A binder for this site on the HTH LytTR-type domain-containing protein from Nostocales faces a mixed chemical problem. Acidic side chains, including a run of glutamates, lie among tyrosines, arginines and a greasy loop isoleucine, so the binder must accommodate both charges while covering nonpolar surface. All structures and outcomes here are computed, not measured.

Target sequence: MYTDVRSQSFFNRISNLVLKFYDHGEYVRVCSLEGIEDNLPIVSRYELDNGLKRLTKDYGFIHIQEEHYYLNINLVKSIRRGTNIDGKPVCYAQPRFYVKGVKLEELELPIKYFPLIQKALHIKR

Starting binder: SREIERRTRGMSMPELRHAVRQYLSRLFRRGRIERAAARATAREIRSAESMRALRRILERLKA

Computed backbone of the complex, before any changes:
């Protein structure tokens, strides 16, 4: 499928449909709203790297460095603080969509992303 | 199981490790696993060295 990151229609589709974007070096894995997860071969490393910059700069993605993916804030309904299994502070992001009628599960993220995502959600209103 | 292998097909090991850890976190938040068991399982997830090991942990966690 589609790693032609020069195309505006590609980025419009990514920003509207893809919740998470993984860069695995030799391929890209996308996790979409429809619950479809696909591996997409990288055609050009240079063009993909430029596209990743556009995703974070212009299309509302945040790089979750510890887990090696980019999260689409446009598809996040809310974020809350909480604690993990060890009692340490984390945050939980709720995706705004359903798969097969079932609400998507919250994503546990390092606490450092809470203010960044909270601010982004305010701006997107 | 065949469903787990299908649903995890195409994931890298870091991606699957993250997914299994997220599922464990959900079980803990829902009260479906006690804290001590959750911490032990989190340790297993961190130390797993293969996709098969991660899939076996996930199979064990599913109801």
């Amino acid at each position: 499928m589609y790693t032609d990151v020069r195309s505006q229609s590609f980025f419009n589709r990514i920003s509207n449909l893809v919740l998470k974007f993984y860069d695995h070096g030799e391929y890209v894995r996308v996790c979409s709203l429809e619950g479809i997860e696909d591996n997409l071969p990288i055609v050009s490393r240079y063009e993909l790297d430029n596209g990743l910059k556009r995703l974070t700069k212009d299309y509302g993605f945040i790089h979750i460095q510890e887990e090696h993916y980019y999260l689409n804030i446009n598809l996040v309904k809310s974020i809350r603080r909480g604690t993990n299994i060890d009692g340490k502070p984390v945050c939980y992001a709720q995706p705004r969509f359903y798969v097969k009628g079932v609400k998507l599960e919250e994503l546990e993220l390092p606490i450092k992303y809470f203010p960044l995502i909270q601010k982004a959600l305010h701006i997107k209103r | 199981s065949r469903e787990i292998e299908r649903r995890t097909r195409g994931m890298s090991m870091p991606e699957l490790r993250h997914a299994v850890r997220q599922y464990l976190s959900r079980l803990f938040r829902r009260g479906r696993i006690e804290r001590a068991a959750a911490r032990a399982t989190a340790r297993e997830i961190r130390s797993a060295e293969s996709m098969r090991a991660l899939r076996r942990i996930l199979e064990r966690l599913k109801a």

In the starting model, the binder's second helix supplies most contacts, flanked by the preceding loop and the third helix. Each variant is built on and compared with the template, the best design so far. Residues belong to the binder unless marked as the target's.

Q: Is P14->A predicted to undermine what the template already does well?

A: No, it keeps pace, and the template stays. In the second helix, P14 only grazes target H68 and alanine makes no lasting contact, so the proline seems to contribute little.

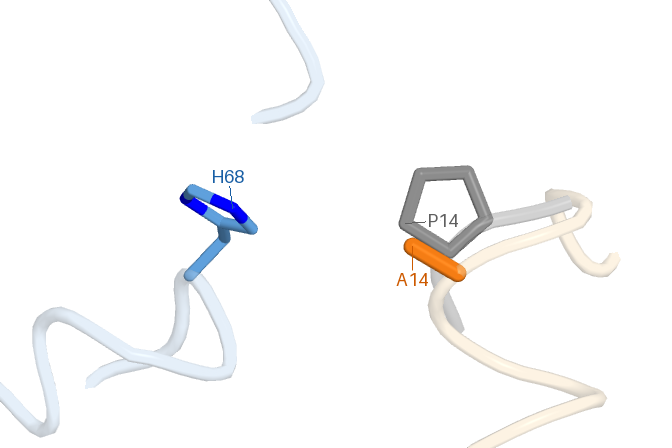
P14->A near target H68, with the old side chain gray, the new one orange and target residues blue. Each close-up shows one of several predicted models, with close polar atoms joined by dashes; the text counts only contacts that most of the models share.

Q: How would you characterise the modelled impact of R21->Y with R26->F on the bound state?

A: It is greatly stabilised, and this variant becomes the template. Both positions lie in the second helix. Y21 trades a salt bridge with target E67 for packing and hydrogen bonding with target E108. F26 gives up the salt bridge with target E105 but still packs there. Rings may suit the glutamates' nonpolar stems, though neither substitution can be credited alone.

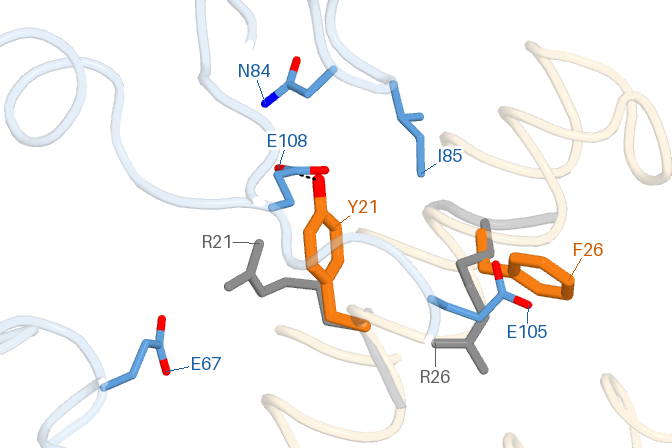
R21->Y and R26->F with target E67, E105 and E108.

Q: Is Y23->R with F28->H expected to weaken the interaction?

A: Yes, it weakens, and the template stays. In the second helix, R23 forms a salt bridge with target E105 where tyrosine had no steady partner. H28 still touches target I85, but its polar ring may suit that hydrocarbon less well.

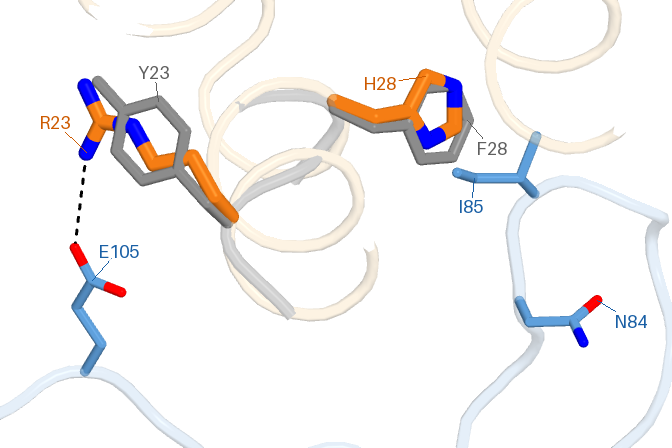
F28->H and Y23->R with target N84, I85 and E105.

Q: What happens to predicted binding with L24->F and R30->Q?

A: It likely falls sharply, and the pair is dropped. No reliable bound arrangement emerges. In the template's second helix, L24 rests on target I85 and R30 pairs with target E105, so crowding or lost charge could be responsible.

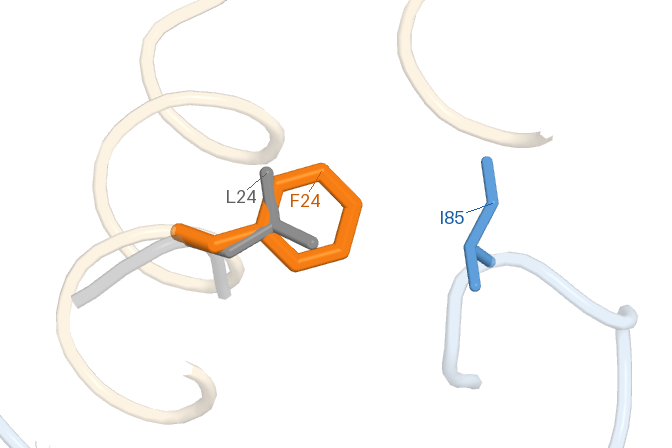
L24->F beside target I85.

Q: Does combining R7->D, E15->M and R29->D sacrifice predicted binding strength?

A: Yes, heavily, so none is kept. The model cannot place this binder with confidence. R7, in the first helix, is marginal, but methionine cannot reproduce E15's salt bridge with target R29 and hydrogen bond with target H24. Binder D29 could also repel target E106, the arginine's former partner.

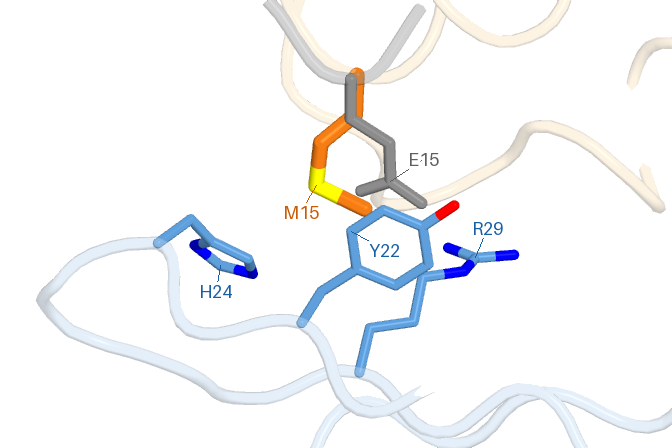
E15->M with target Y22, H24 and R29.

Q: True or false: H18->S, Y21->R and F26->R together would cost predicted binding.

A: True, much is lost, and the template stays. S18 keeps the hydrogen bond to target E67 but loses packing on target E67 and Y69. The restored arginines form salt bridges with target E67, E108 and E105, which suggests that charge pairing cannot make up for the missing rings.

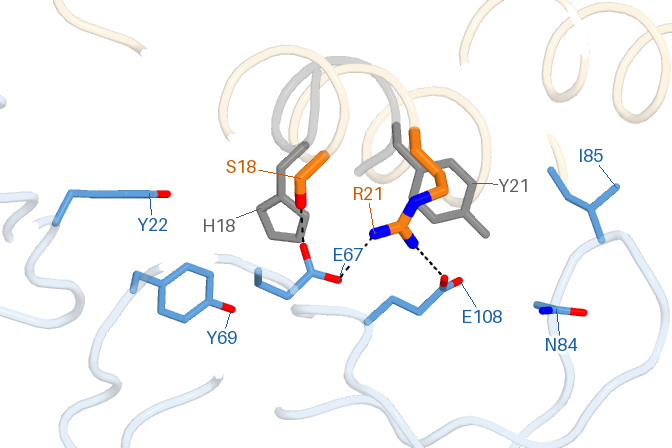
Y21->R and H18->S with target E67, Y69 and E108.

Q: Is E15->W predicted to undermine the template's hold on the target?

A: Yes, it does, and it is dropped. Tryptophan, early in the second helix, packs against target K20, Y22 and C31 but forfeits the polar bonds to target H24 and R29. Those apparently matter more than added bulk.

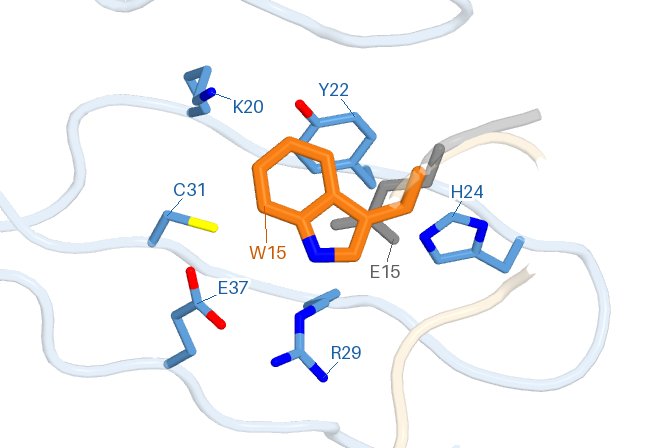
E15->W with target K20, Y22, H24, R29 and C31.

Q: How does F26->Y affect the modelled bound state?

A: It is essentially unaltered, so F26 stays. Either ring lies against target E105, and the hydroxyl finds no steady partner.

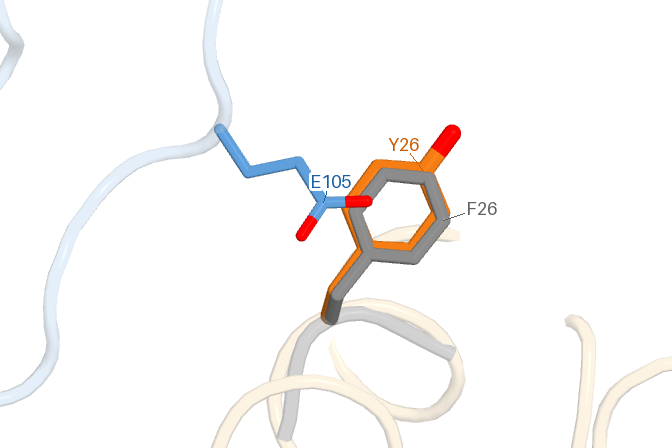
F26->Y beside target E105.

Q: Is E15->D with Y21->F expected to weaken the interaction?

A: Yes, severely, and both are dropped. The binder's placement becomes uncertain. Shorter aspartate may fail to reach target H24 and R29, while phenylalanine lacks the hydroxyl that bonds to target E108.

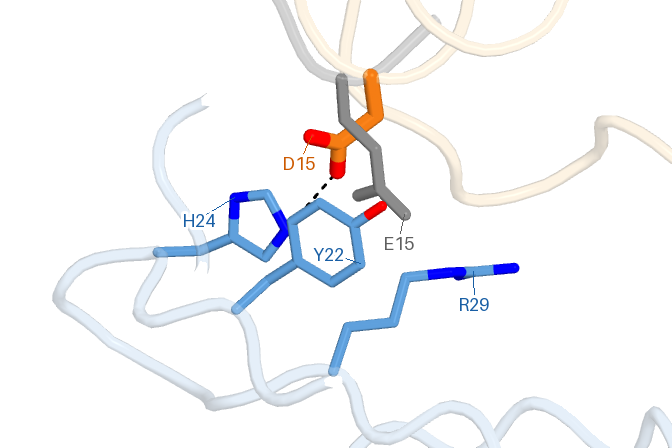
E15->D with target Y22, H24 and R29.

Q: What happens to predicted binding with Q22->Y and F28->V?

A: It likely drops steeply, leaving the template unchanged. No convincing complex forms in the model. Q22, in the second helix, packs on target L107 and E108 and bonds to the latter's backbone, a fit tyrosine may spoil. Valine also offers target I85 less surface.

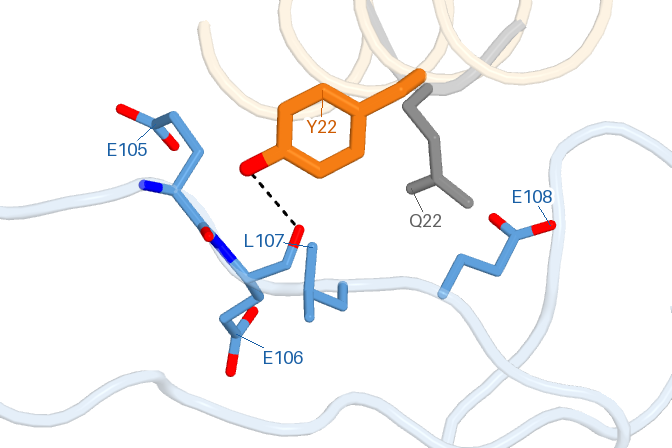
Q22->Y with target E105, E106, L107 and E108.

Q: Does R9->G with A38->D sacrifice predicted binding strength?

A: Yes, plainly, so neither is kept. Loop residue R9 only brushes target R29, and glycine loses even that. In the third helix, D38 puts a charge against nonpolar target I85, where alanine sat, a plausible but unisolated cause.

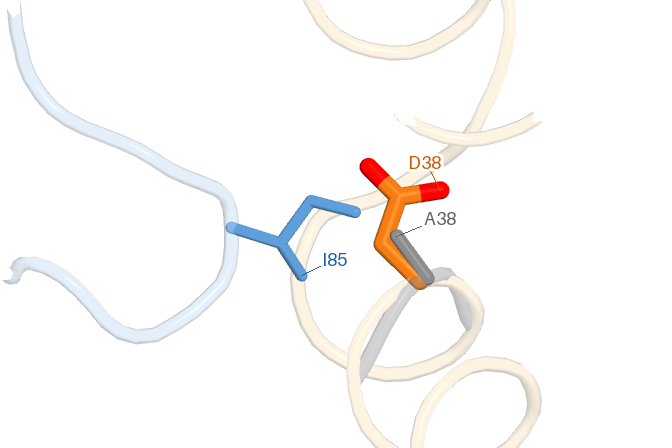
A38->D beside target I85.

Q: True or false: M11->W with E15->W would cost predicted binding.

A: True, a great deal, and the template stays. The binder shifts: loop residue 11 leaves target R29 for target G35, and W15 spreads across target V18, K20 and C31 to L33. Hydrogen bonds from G10 to target N39 and H18 to target E67 disappear, suggesting that the bulky rings displace useful contacts.

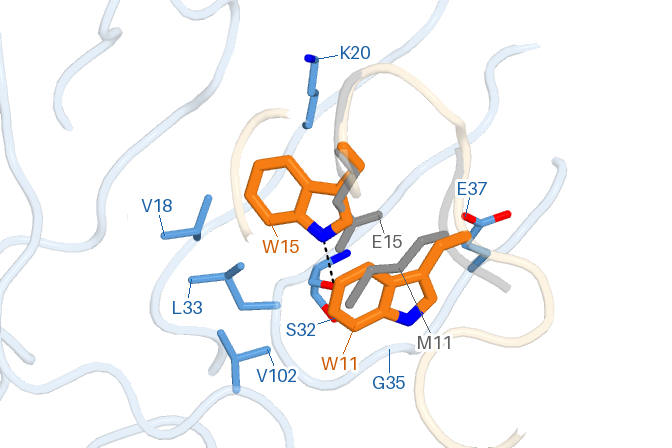
E15->W and M11->W with target V18, K20, L33 and G35, the old binder laid onto the new pose.

Q: Is H18->R with A38->M predicted to undermine the template's grip?

A: Yes, badly, and both are dropped. The model settles on no dependable position. Arginine's charge suits target E67, but it may not mimic histidine's packing there and on target Y69. Methionine may crowd target I85.

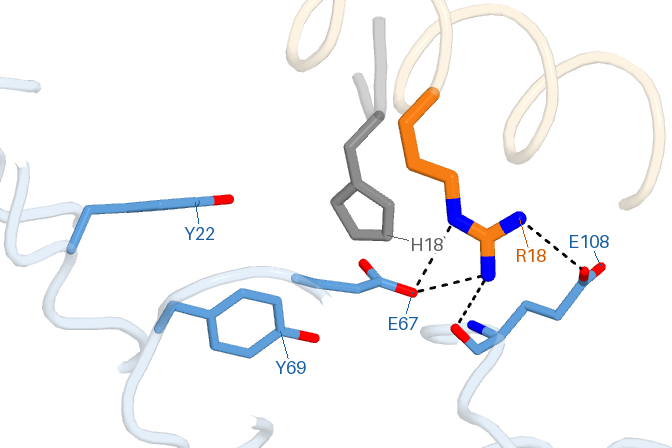
H18->R with target Y22, E67, Y69 and E108.

Q: How would you describe the modelled impact of M11->L on the bound state?

A: It is destabilised, so M11 stays. Methionine lies against target R29, whereas leucine only skims target R29 and E37. The longer, unbranched chain probably fits better.

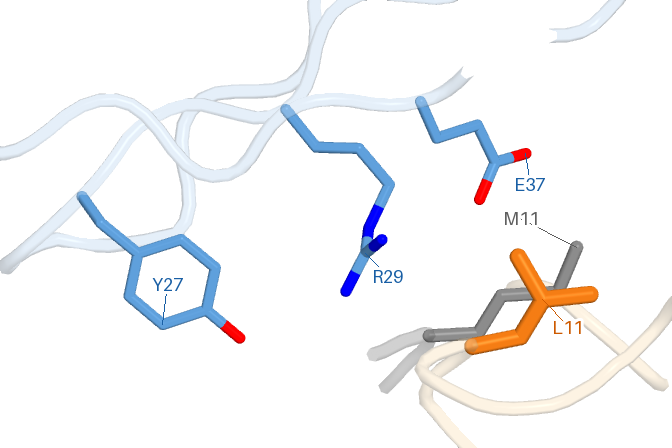
M11->L with target Y27, R29 and E37.

Q: Is G10->W with Q22->Y expected to weaken the interaction?

A: Yes, greatly, and the template stays. No trustworthy bound structure results. G10's backbone bonds to target Y27 and N39, a close approach that tryptophan could obstruct. Q22->Y is again suspect, but is not tested alone.

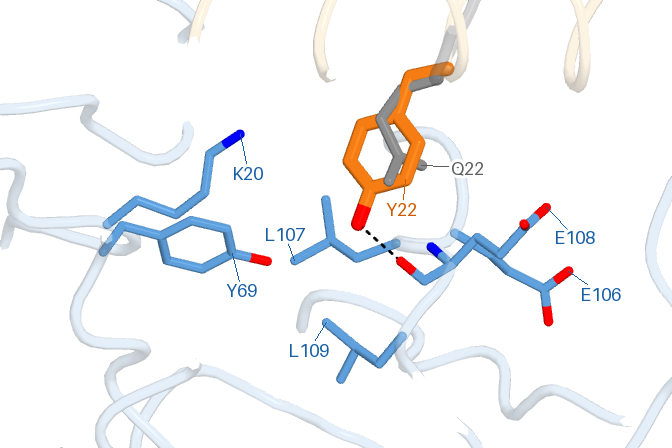
Q22->Y with target Y69, L107 and E108.

Q: What happens to predicted binding with S12->P, R29->A and A42->K?

A: It likely goes up, and this variant becomes the template. In the loop, P12 packs on target H24, which serine scarcely reached. A29 loses its bonds to target E106 but keeps contact with target Y92 and removes a positive charge near target R80. In the third helix, K42 pairs with target D86, replacing R46 in that role, where alanine had no steady contact. Any of these could contribute.

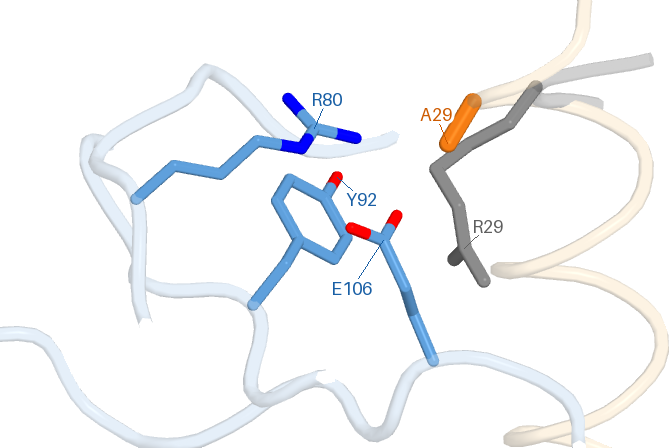
R29->A with target R80, Y92 and E106.

Q: Does Y23->R alone sacrifice predicted binding strength?

A: No, strength improves, giving a new template. Y23 now packs on target E105, and arginine turns that contact into a salt bridge. This points to F28->H as the earlier liability, although the template has since changed.

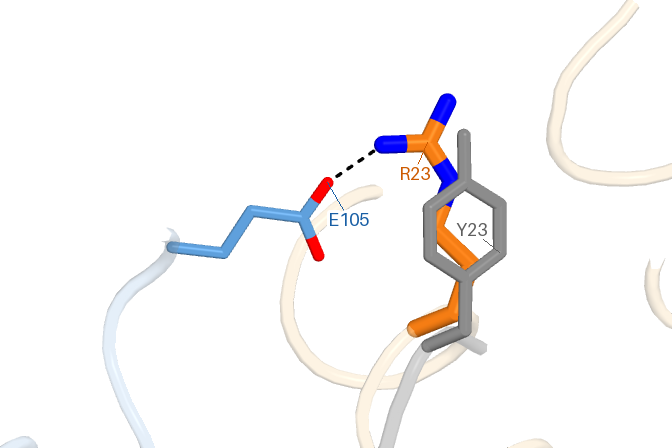
Y23->R beside target E105.

Q: True or false: R39->M would cost predicted binding.

A: False, binding is retained, and the template stays. In the third helix, methionine keeps the packing on target I85 but loses the salt bridge with target D86, perhaps tolerably because K42 also pairs there.

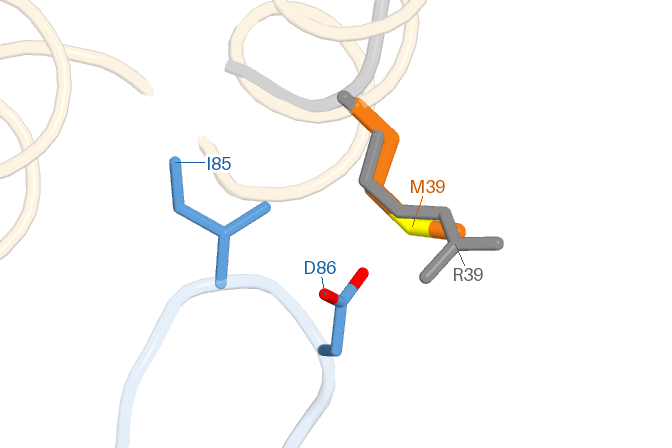
R39->M with target I85 and D86.

The best design carries R21->Y, R26->F, S12->P, R29->A, A42->K and Y23->R. It has a confidently modelled interface and is predicted to bind far better than the start.

Final binder: SREIERRTRGMPMPELRHAVYQRLSFLFARGRIERAAARATKREIRSAESMRALRRILERLKA

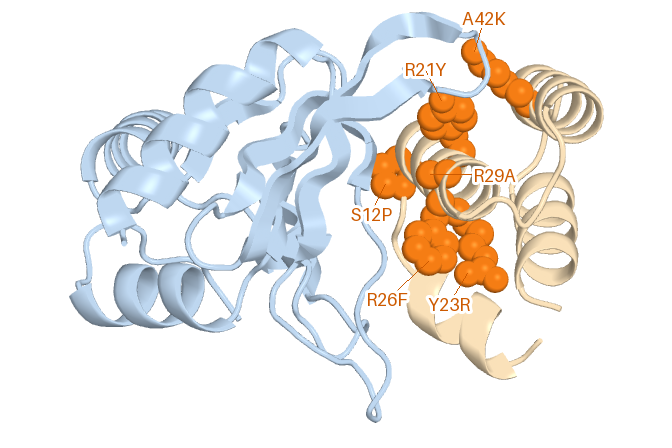
The final complex, with the target pale blue, the binder pale orange and side chains that differ from the start as orange spheres.

For this target, the predictions favor a mixture of rings and charges along the glutamates: H18 at target E67, Y21 and Q22 at target E108, phenylalanine or tyrosine at 26 and arginine at 23 against target E105, and R30 at target E106. Around target I85 they favor nonpolar L24, F28 and small A38, with K42 meeting target D86. At the other end they favor G10 at target N39, M11 and E15 at target R29, and P12 at target H24. Small A29 suits the spot by target Y92 and R80, while positions 14 and 39 tolerate the changes tried.

The clearest things to avoid are tryptophan at 15 and leucine at 11. Evidence from combined substitutions also argues against bulky rings in the loop, tyrosine at 22, arginines at 21 and 26, and polar or resized side chains at 24, 28 and 38 around target I85.